# Side-chain swaps in a nanobody against YigI

The target is the bacterial medium/long-chain acyl-CoA thioesterase YigI: MAIEIEVVREIMQMVIPFNRFLGFELTDLKPGFARMEVPFRDEFIGDPVRPALHGGVISALIDTCGGAACWTEIEPADRVSTVDLRVDYLRPGRKHRLVAEGRVIRIGNHVGVVDLTAFHSDSPSDLIACGKGVYNVRRSEG

The starting nanobody, numbered sequentially along its chain: QVQLVESGGGLVQVGGSLRLSCVVSGSYSEVLGRGWYRQAPGKRREMVADIYFDGGENYAGSVKGRFTISRDNAKKTSYLQMNNVKPEDTGVYYCRLLTLRSYWGQGTQVTVSS

The two are predicted to dock like this:
Amino acid sequence: MAIEIEVVREIMQMVIPFNRFLGFELTDLKPGFARMEVPFRDEFIGDPVRPALHGGVISALIDTCGGAACWTEIEPADRVSTVDLRVDYLRPGRKHRLVAEGRVIRIGNHVGVVDLTAFHSDSPSDLIACGKGVYNVRRSEG
Amino acid sequence: QVQLVESGGGLVQVGGSLRLSCVVSGSYSEVLGRGWYRQAPGKRREMVADIYFDGGENYAGSVKGRFTISRDNAKKTSYLQMNNVKPEDTGVYYCRLLTLRSYWGQGTQVTVSS
Repeated sequence: MAIEIEVVREIMQMVIPFNRFLGFELTDLKPGFARMEVPFRDEFIGDPVRPALHGGVISALIDTCGGAACWTEIEPADRVSTVDLRVDYLRPGRKHRLVAEGRVIRIGNHVGVVDLTAFHSDSPSDLIACGKGVYNVRRSEG
Repeated sequence: QVQLVESGGGLVQVGGSLRLSCVVSGSYSEVLGRGWYRQAPGKRREMVADIYFDGGENYAGSVKGRFTISRDNAKKTSYLQMNNVKPEDTGVYYCRLLTLRSYWGQGTQVTVSS
């Protein structure tokens, strides 16, 4: 990776105000791969009857994780923004820590594609969601 | 070149107060945050306080409620107000500028005496 992992972690967890507000954690980062997690909070309940996690929390974590995975393959000053995100919600999320993992399928000059999954930390084989992220990569001159 | 100059360090009695300042000069990219770290002899450098571009603050648990970070962006300065200091606060305090990389000051000694 061209950027120091601890700087990426700090940006993803603390500098970005929405990520800080949600409590996102960057728990693994390597070339072509990112894992992000979020501890459960009552504010994340979307369906109070079941209860179940709000789909927006799931998609926010997944989207952010795909961005982090892309960042492992580009230069520090390059910029990544979401072009398209597909999330298939396979099971209701529980009141438990949510994990997202992103694996880069391809990084071209201007486009990154990331394969994305979400699951609870205690049940990694029981996917809560899966999808793909397509990210625009804007290369800096230097 | 980027330069970070700390000032305000010195000797302070247990329970006392001290204010550290850090002035940044030079050419650097967009500021994402400013912070203070510290290192005691034989220990690793640890975060004390950060203030991010949006004004959000983060503190080490050991200093929360006693220390306050602030900034004056026009003066390119950050401050660490240290109140109710304890012996464990002794160490070299480094200011930090966070862009897409970290820049560090030379450090200023804080010694807490009983």

Every structure and outcome here is a computed view of the interface, not a laboratory measurement.

## Round 1: Thr99→Trp

The binder's Thr99, in CDR3, only grazes target Val7. Is Thr99→Trp predicted to be affinity-enhancing, affinity-reducing or neutral?

Strongly affinity-reducing, in the prediction. The variant has no reliable placement on the target, so contacts cannot explain the loss. The starting nanobody remains the current lead.

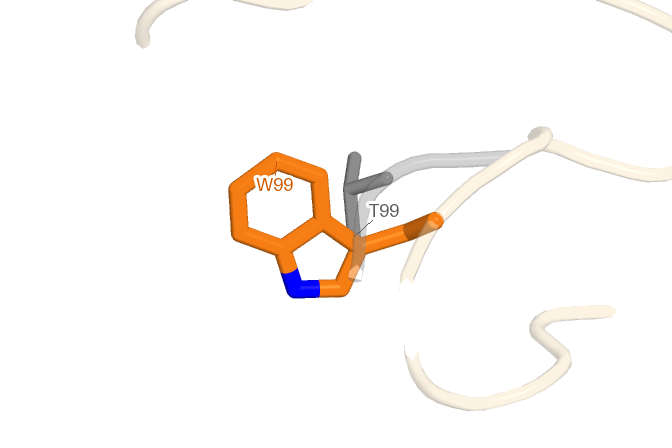
Thr99→Trp laid onto the earlier pose, with the old side chain gray and the new one orange; target residues, blue in close-ups, are too distant to appear here. Only one of the repeated predictions is pictured each time, with dashes for its possible hydrogen bonds; the text counts only contacts that most of the models share.

## Round 2: Tyr52→Trp

In CDR2, Tyr52 rests against target Met14 and Val15. Is modelled binding worse or better with Tyr52→Trp?

Much worse. No convincing bound arrangement emerges, perhaps because the larger ring fits poorly against this helix.

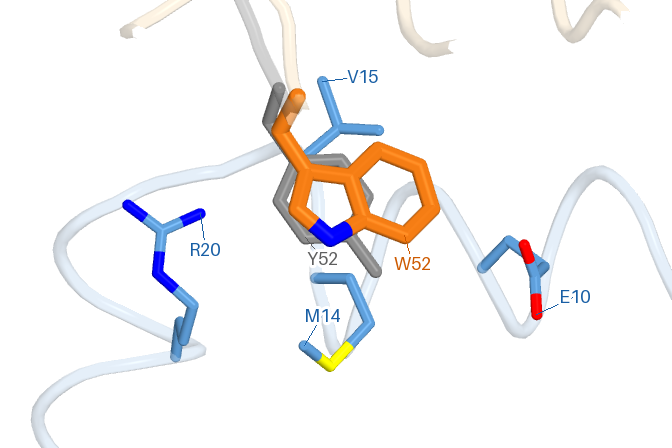
Tyr52→Trp beside target Glu10, Met14, Val15 and Arg20.

## Round 3: Leu98→Val

Leu98 of CDR3 lies against target Glu10. Is Leu98→Val a help, a hindrance or neither for predicted binding?

A hindrance. Valine only brushes Glu10, suggesting that a side chain one carbon shorter lacks the reach to pack well.

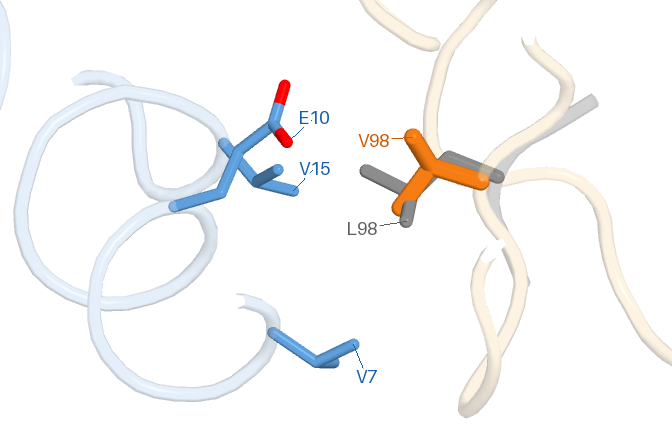
Leu98→Val with target Val7, Glu10 and Val15.

## Round 4: Gly56→Tyr

Gly56 in CDR2 scarcely meets target Arg20. Which way, if any, does computed binding move with Gly56→Tyr?

Upward: predicted binding improves, and this variant becomes the current lead. Tyr56 lies against Arg20, probably supplying a packing surface that glycine lacks. The binder's Tyr52 also gains packing and a hydrogen bond with target Glu10, although its Leu32 loses contact with target Val15.

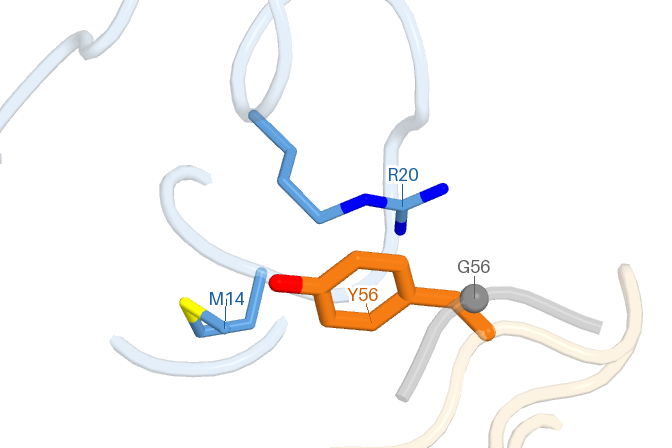
Gly56→Tyr near target Met14 and Arg20.

## Round 5: Arg101→Glu

Arg101 of CDR3 makes glancing contact with target Val7. Does Arg101→Glu enhance predicted affinity, reduce it or leave it alone?

It is about neutral, and the swap is not kept. Glutamate skims Val7 just as arginine does, so the sign of the charge seems to matter little here.

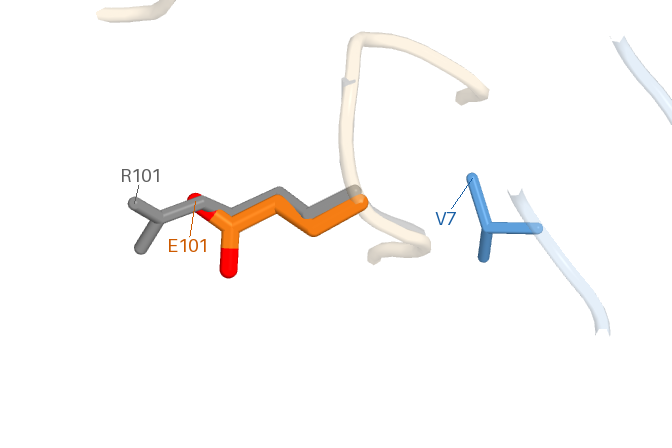
Arg101→Glu beside target Val7.

## Round 6: Leu98→Glu

The binder's Leu98 still leans on target Glu10. Is binding expected to be worse or better with Leu98→Glu?

Far worse. The new glutamate stays against Glu10, bringing two negative charges together, and repulsion is the likely cost. Binder Leu100 also loses target Trp71, while binder Leu32 regains target Val15.

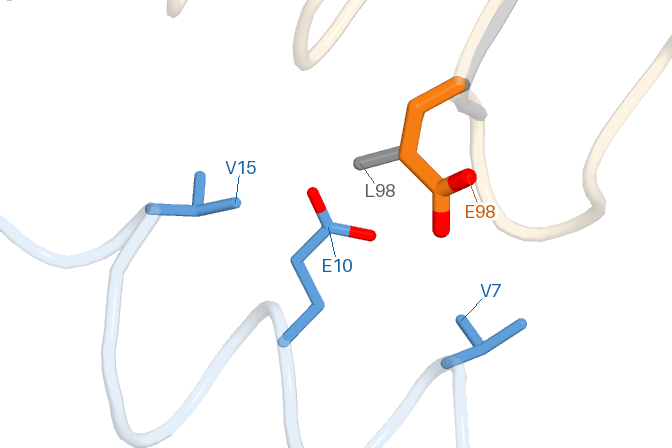
Leu98→Glu with target Val7, Glu10 and Val15.

## Round 7: Phe53→Trp

Phe53 in CDR2 sits against target Val15 and Pro17. What is the verdict on Phe53→Trp for modelled binding: help, hindrance or neither?

A help, and the current lead now carries both Trp53 and Tyr56. Tryptophan keeps the Pro17 packing and hydrogen-bonds to the backbone of Val15. Its ring NH, absent from phenylalanine, plausibly explains the gain. Meanwhile, binder Leu32 recovers target Val15, and binder Asp54 stops packing against Pro17.

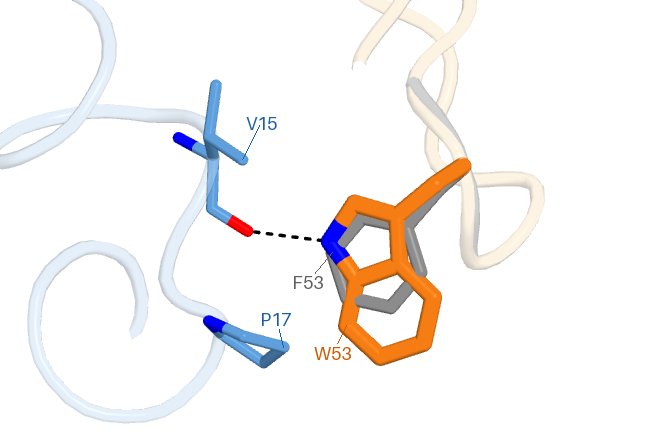
Phe53→Trp beside target Val15 and Pro17.

## Round 8: Arg96→Val

Arg96 of CDR3 forms a salt bridge with target Glu10. In which direction, if any, does Arg96→Val take predicted binding?

Sharply downward. Valine makes no lasting target contact, and binder Leu100 loses target Pro76. The missing charge pair is the probable cause, especially since the binder's negative Asp50 also lies near Glu10 in the current lead.

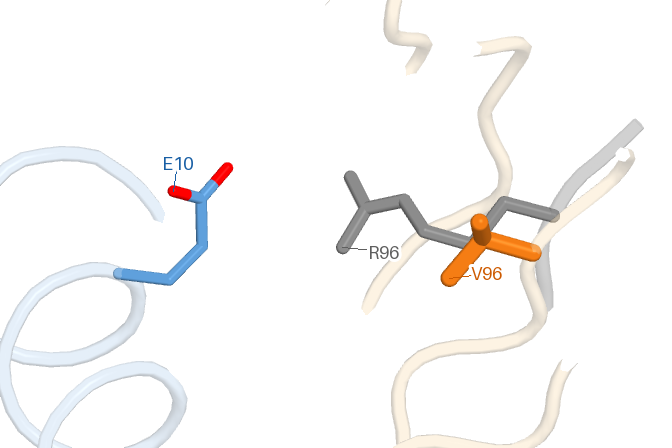
Arg96→Val with target Glu10.

## Round 9: Tyr56→Asp

In the current lead, Tyr56 contacts both Met14 and Arg20 of the target. Would Tyr56→Asp be classed as enhancing, reducing or neutral for computed affinity?

Reducing, by a wide margin. Aspartate touches Arg20 and forms a salt bridge with it, but both this position and binder Asn58 lose their packing against Met14. The ring's broad surface appears to be worth more than an added charge pair.

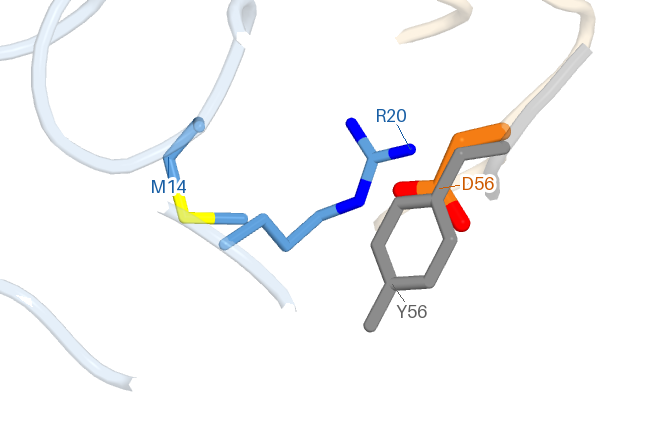
Tyr56→Asp near target Met14 and Arg20.

## Round 10: Asp54→Gln

Asp54 in CDR2 has a salt bridge to target Arg20. Is predicted binding worse or better with Asp54→Gln?

Much worse. Glutamine hydrogen-bonds to the backbone of target Val15 and meets target Pro17, but these contacts apparently cannot replace the lost salt bridge.

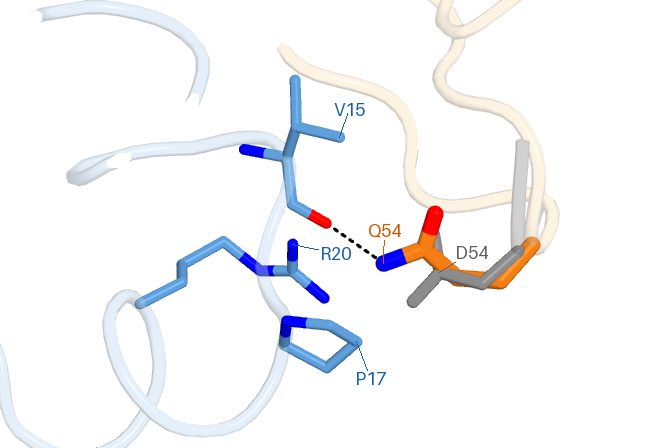
Asp54→Gln with target Val15, Pro17 and Arg20.

## Round 11: Arg101→Leu

The binder's Arg101 only skims target Val7. Does Arg101→Leu help modelled binding, hinder it or do neither?

It is a serious hindrance. Leucine finds no consistent partner, the nanobody shifts on the target, and its Leu100 loses target Trp71. Since glutamate is tolerated, this position may need a charged or polar side chain, though its direct contacts do not show why.

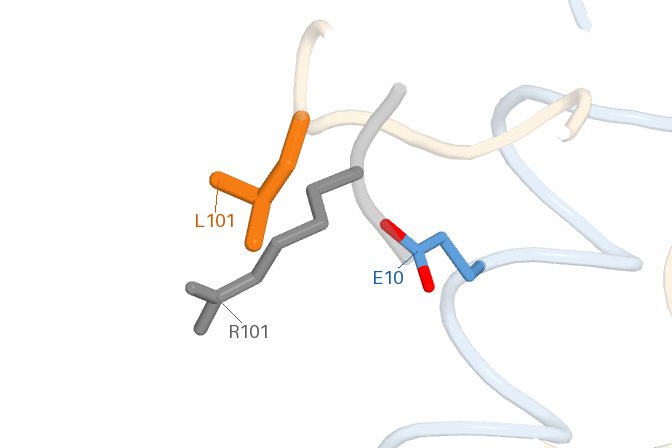
Arg101→Leu near target Glu10, with the old binder laid onto the new pose.

## Round 12: Thr99→Val

Binder Thr99 has just a faint contact with target Val7. Does computed binding rise, fall or hold with Thr99→Val?

It falls steeply, and no dependable complex is predicted. Valine is close to threonine in size but, like tryptophan, lacks its hydroxyl. That group may support the shape of CDR3, although the contacts offer no explanation.

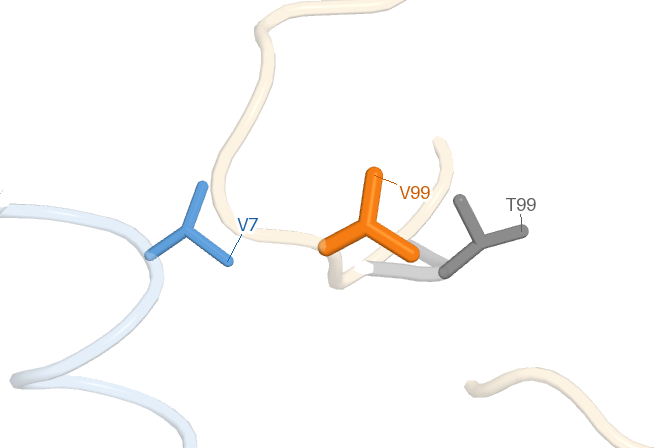
Thr99→Val laid onto the earlier pose, beside target Val7.

## Round 13: Asn58→Ser

Asn58 of CDR2 rests on target Met14. Is Asn58→Ser expected to be affinity-enhancing, affinity-reducing or neutral?

Roughly neutral, so the current lead keeps asparagine. The shorter serine hardly reaches Met14, which suggests that this particular contact contributes little.

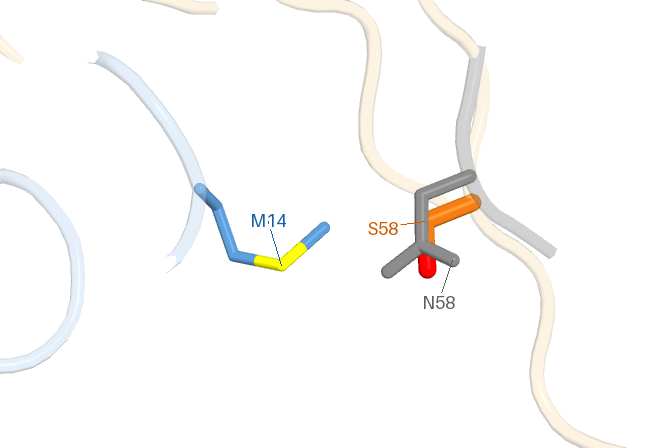
Asn58→Ser with target Met14.

## Round 14: Leu100→Phe

Leu100 in CDR3 nestles among target Ile3, Trp71, Pro76 and Ala77. Is modelled binding worse or better with Leu100→Phe?

Neither; it is essentially unchanged, and leucine stays. Phenylalanine trades Ile3 for target Ile11 and keeps the other partners. This nonpolar patch seems to accept either hydrophobic shape.

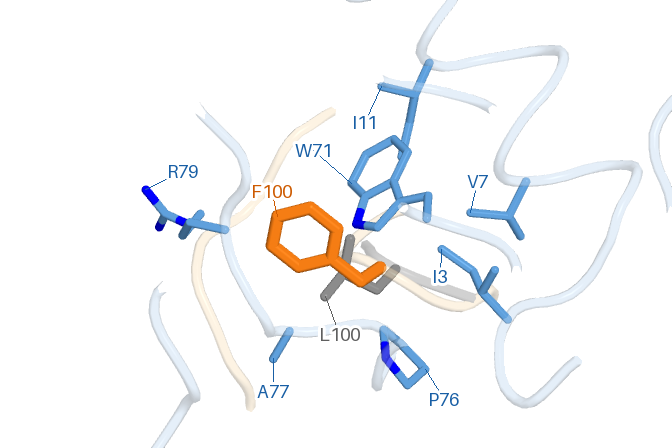
Leu100→Phe among target Ile3, Val7, Ile11, Trp71, Pro76, Ala77 and Arg79.

## Round 15: Tyr52→Ala

The binder's Tyr52 now lies across target Glu10, Met14 and Val15, with a hydrogen bond to Glu10. For predicted binding, is Tyr52→Ala a help, a hindrance or neither?

A major hindrance. The nanobody can no longer be placed with confidence. With both alanine and tryptophan faring badly, the site probably depends on tyrosine's particular combination of ring size and hydroxyl.

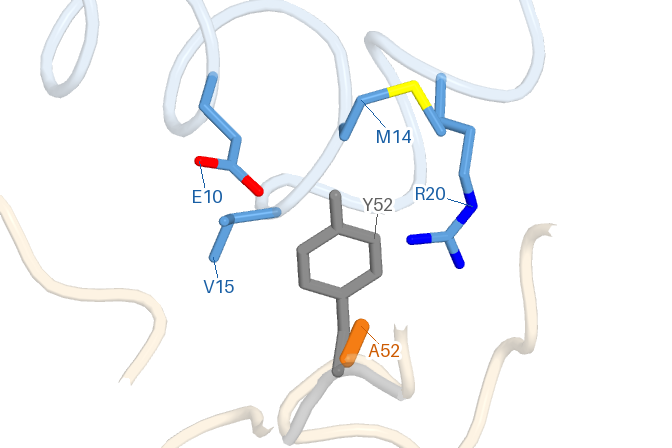
Tyr52→Ala laid onto the earlier pose, with target Glu10, Met14, Val15 and Arg20.

## Round 16: Asp54→Ile

Binder Asp54 pairs its charge with target Arg20. What is the direction of any change in expected binding with Asp54→Ile?

Downward: predicted binding deteriorates greatly. Isoleucine settles against target Pro17, but the salt bridge is gone and binder Leu32 loses target Val15. As with glutamine, losing the negative charge is the likely problem.

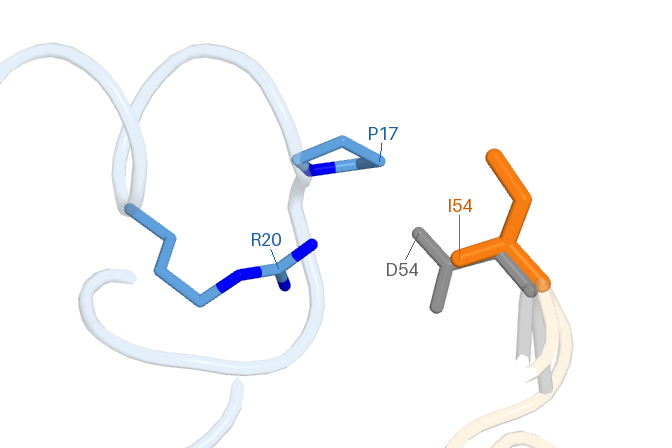
Asp54→Ile beside target Pro17 and Arg20.

## Round 17: Leu98→Trp

In the current lead, Leu98 fits against target Val7 and Glu10. Is Leu98→Trp enhancing, reducing or neutral for modelled affinity?

Strongly reducing, so leucine stays. Tryptophan keeps the Glu10 contact but loses Val7 despite its bulk. Together with valine and glutamate, this points to a site suited to a medium-sized, uncharged side chain.

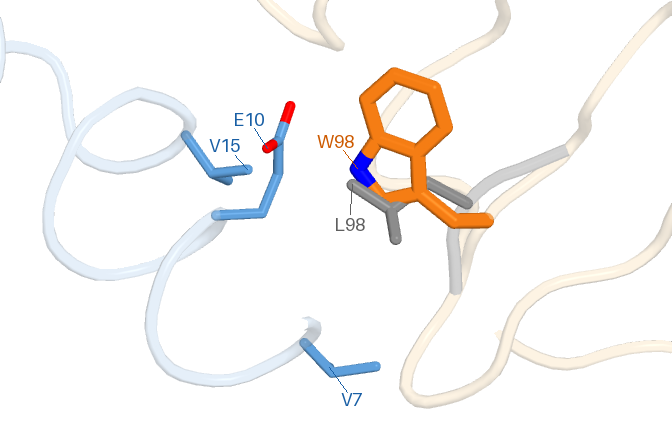
Leu98→Trp with target Val7, Glu10 and Val15.

## Which design comes out best?

The best design carries Gly56→Tyr and Phe53→Trp. Its predicted binding is far better than the starting nanobody's, and its interface is modelled with confidence.

Its sequence: QVQLVESGGGLVQVGGSLRLSCVVSGSYSEVLGRGWYRQAPGKRREMVADIYWDGYENYAGSVKGRFTISRDNAKKTSYLQMNNVKPEDTGVYYCRLLTLRSYWGQGTQVTVSS

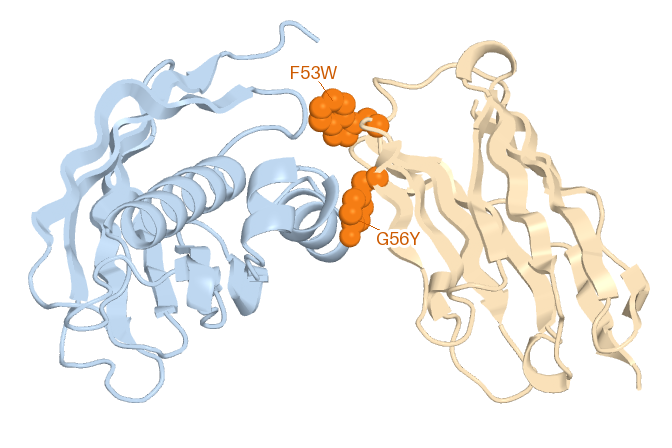
The final complex, with the target pale blue, the binder pale orange and the changed side chains, Trp53 and Tyr56, as orange spheres.

## What does YigI want from a binder?

The predictions favor aromatic CDR2 side chains along the target's helical surface from Glu10 to Arg20. Binder Tyr52 and Trp53 each combine packing with a hydrogen bond, while Tyr56 covers target Met14 and Arg20. Salt bridges from binder Arg96 to target Glu10 and from binder Asp54 to target Arg20 appear worth preserving.

In CDR3, the predictions favor leucine at 98, and leucine or phenylalanine at 100 for the patch around target Trp71. Binder positions 99 and 101 matter despite their faint contacts: threonine is preferred at 99, and either arginine or glutamate serves at 101. In CDR2, position 58 accepts serine as well as asparagine.

The predictions argue against trading either salt bridge for uncharged contacts, replacing the binder's Tyr52 or Thr99, giving up its ring at 56 for a charge, putting leucine at 101, or adding another negative charge beside target Glu10.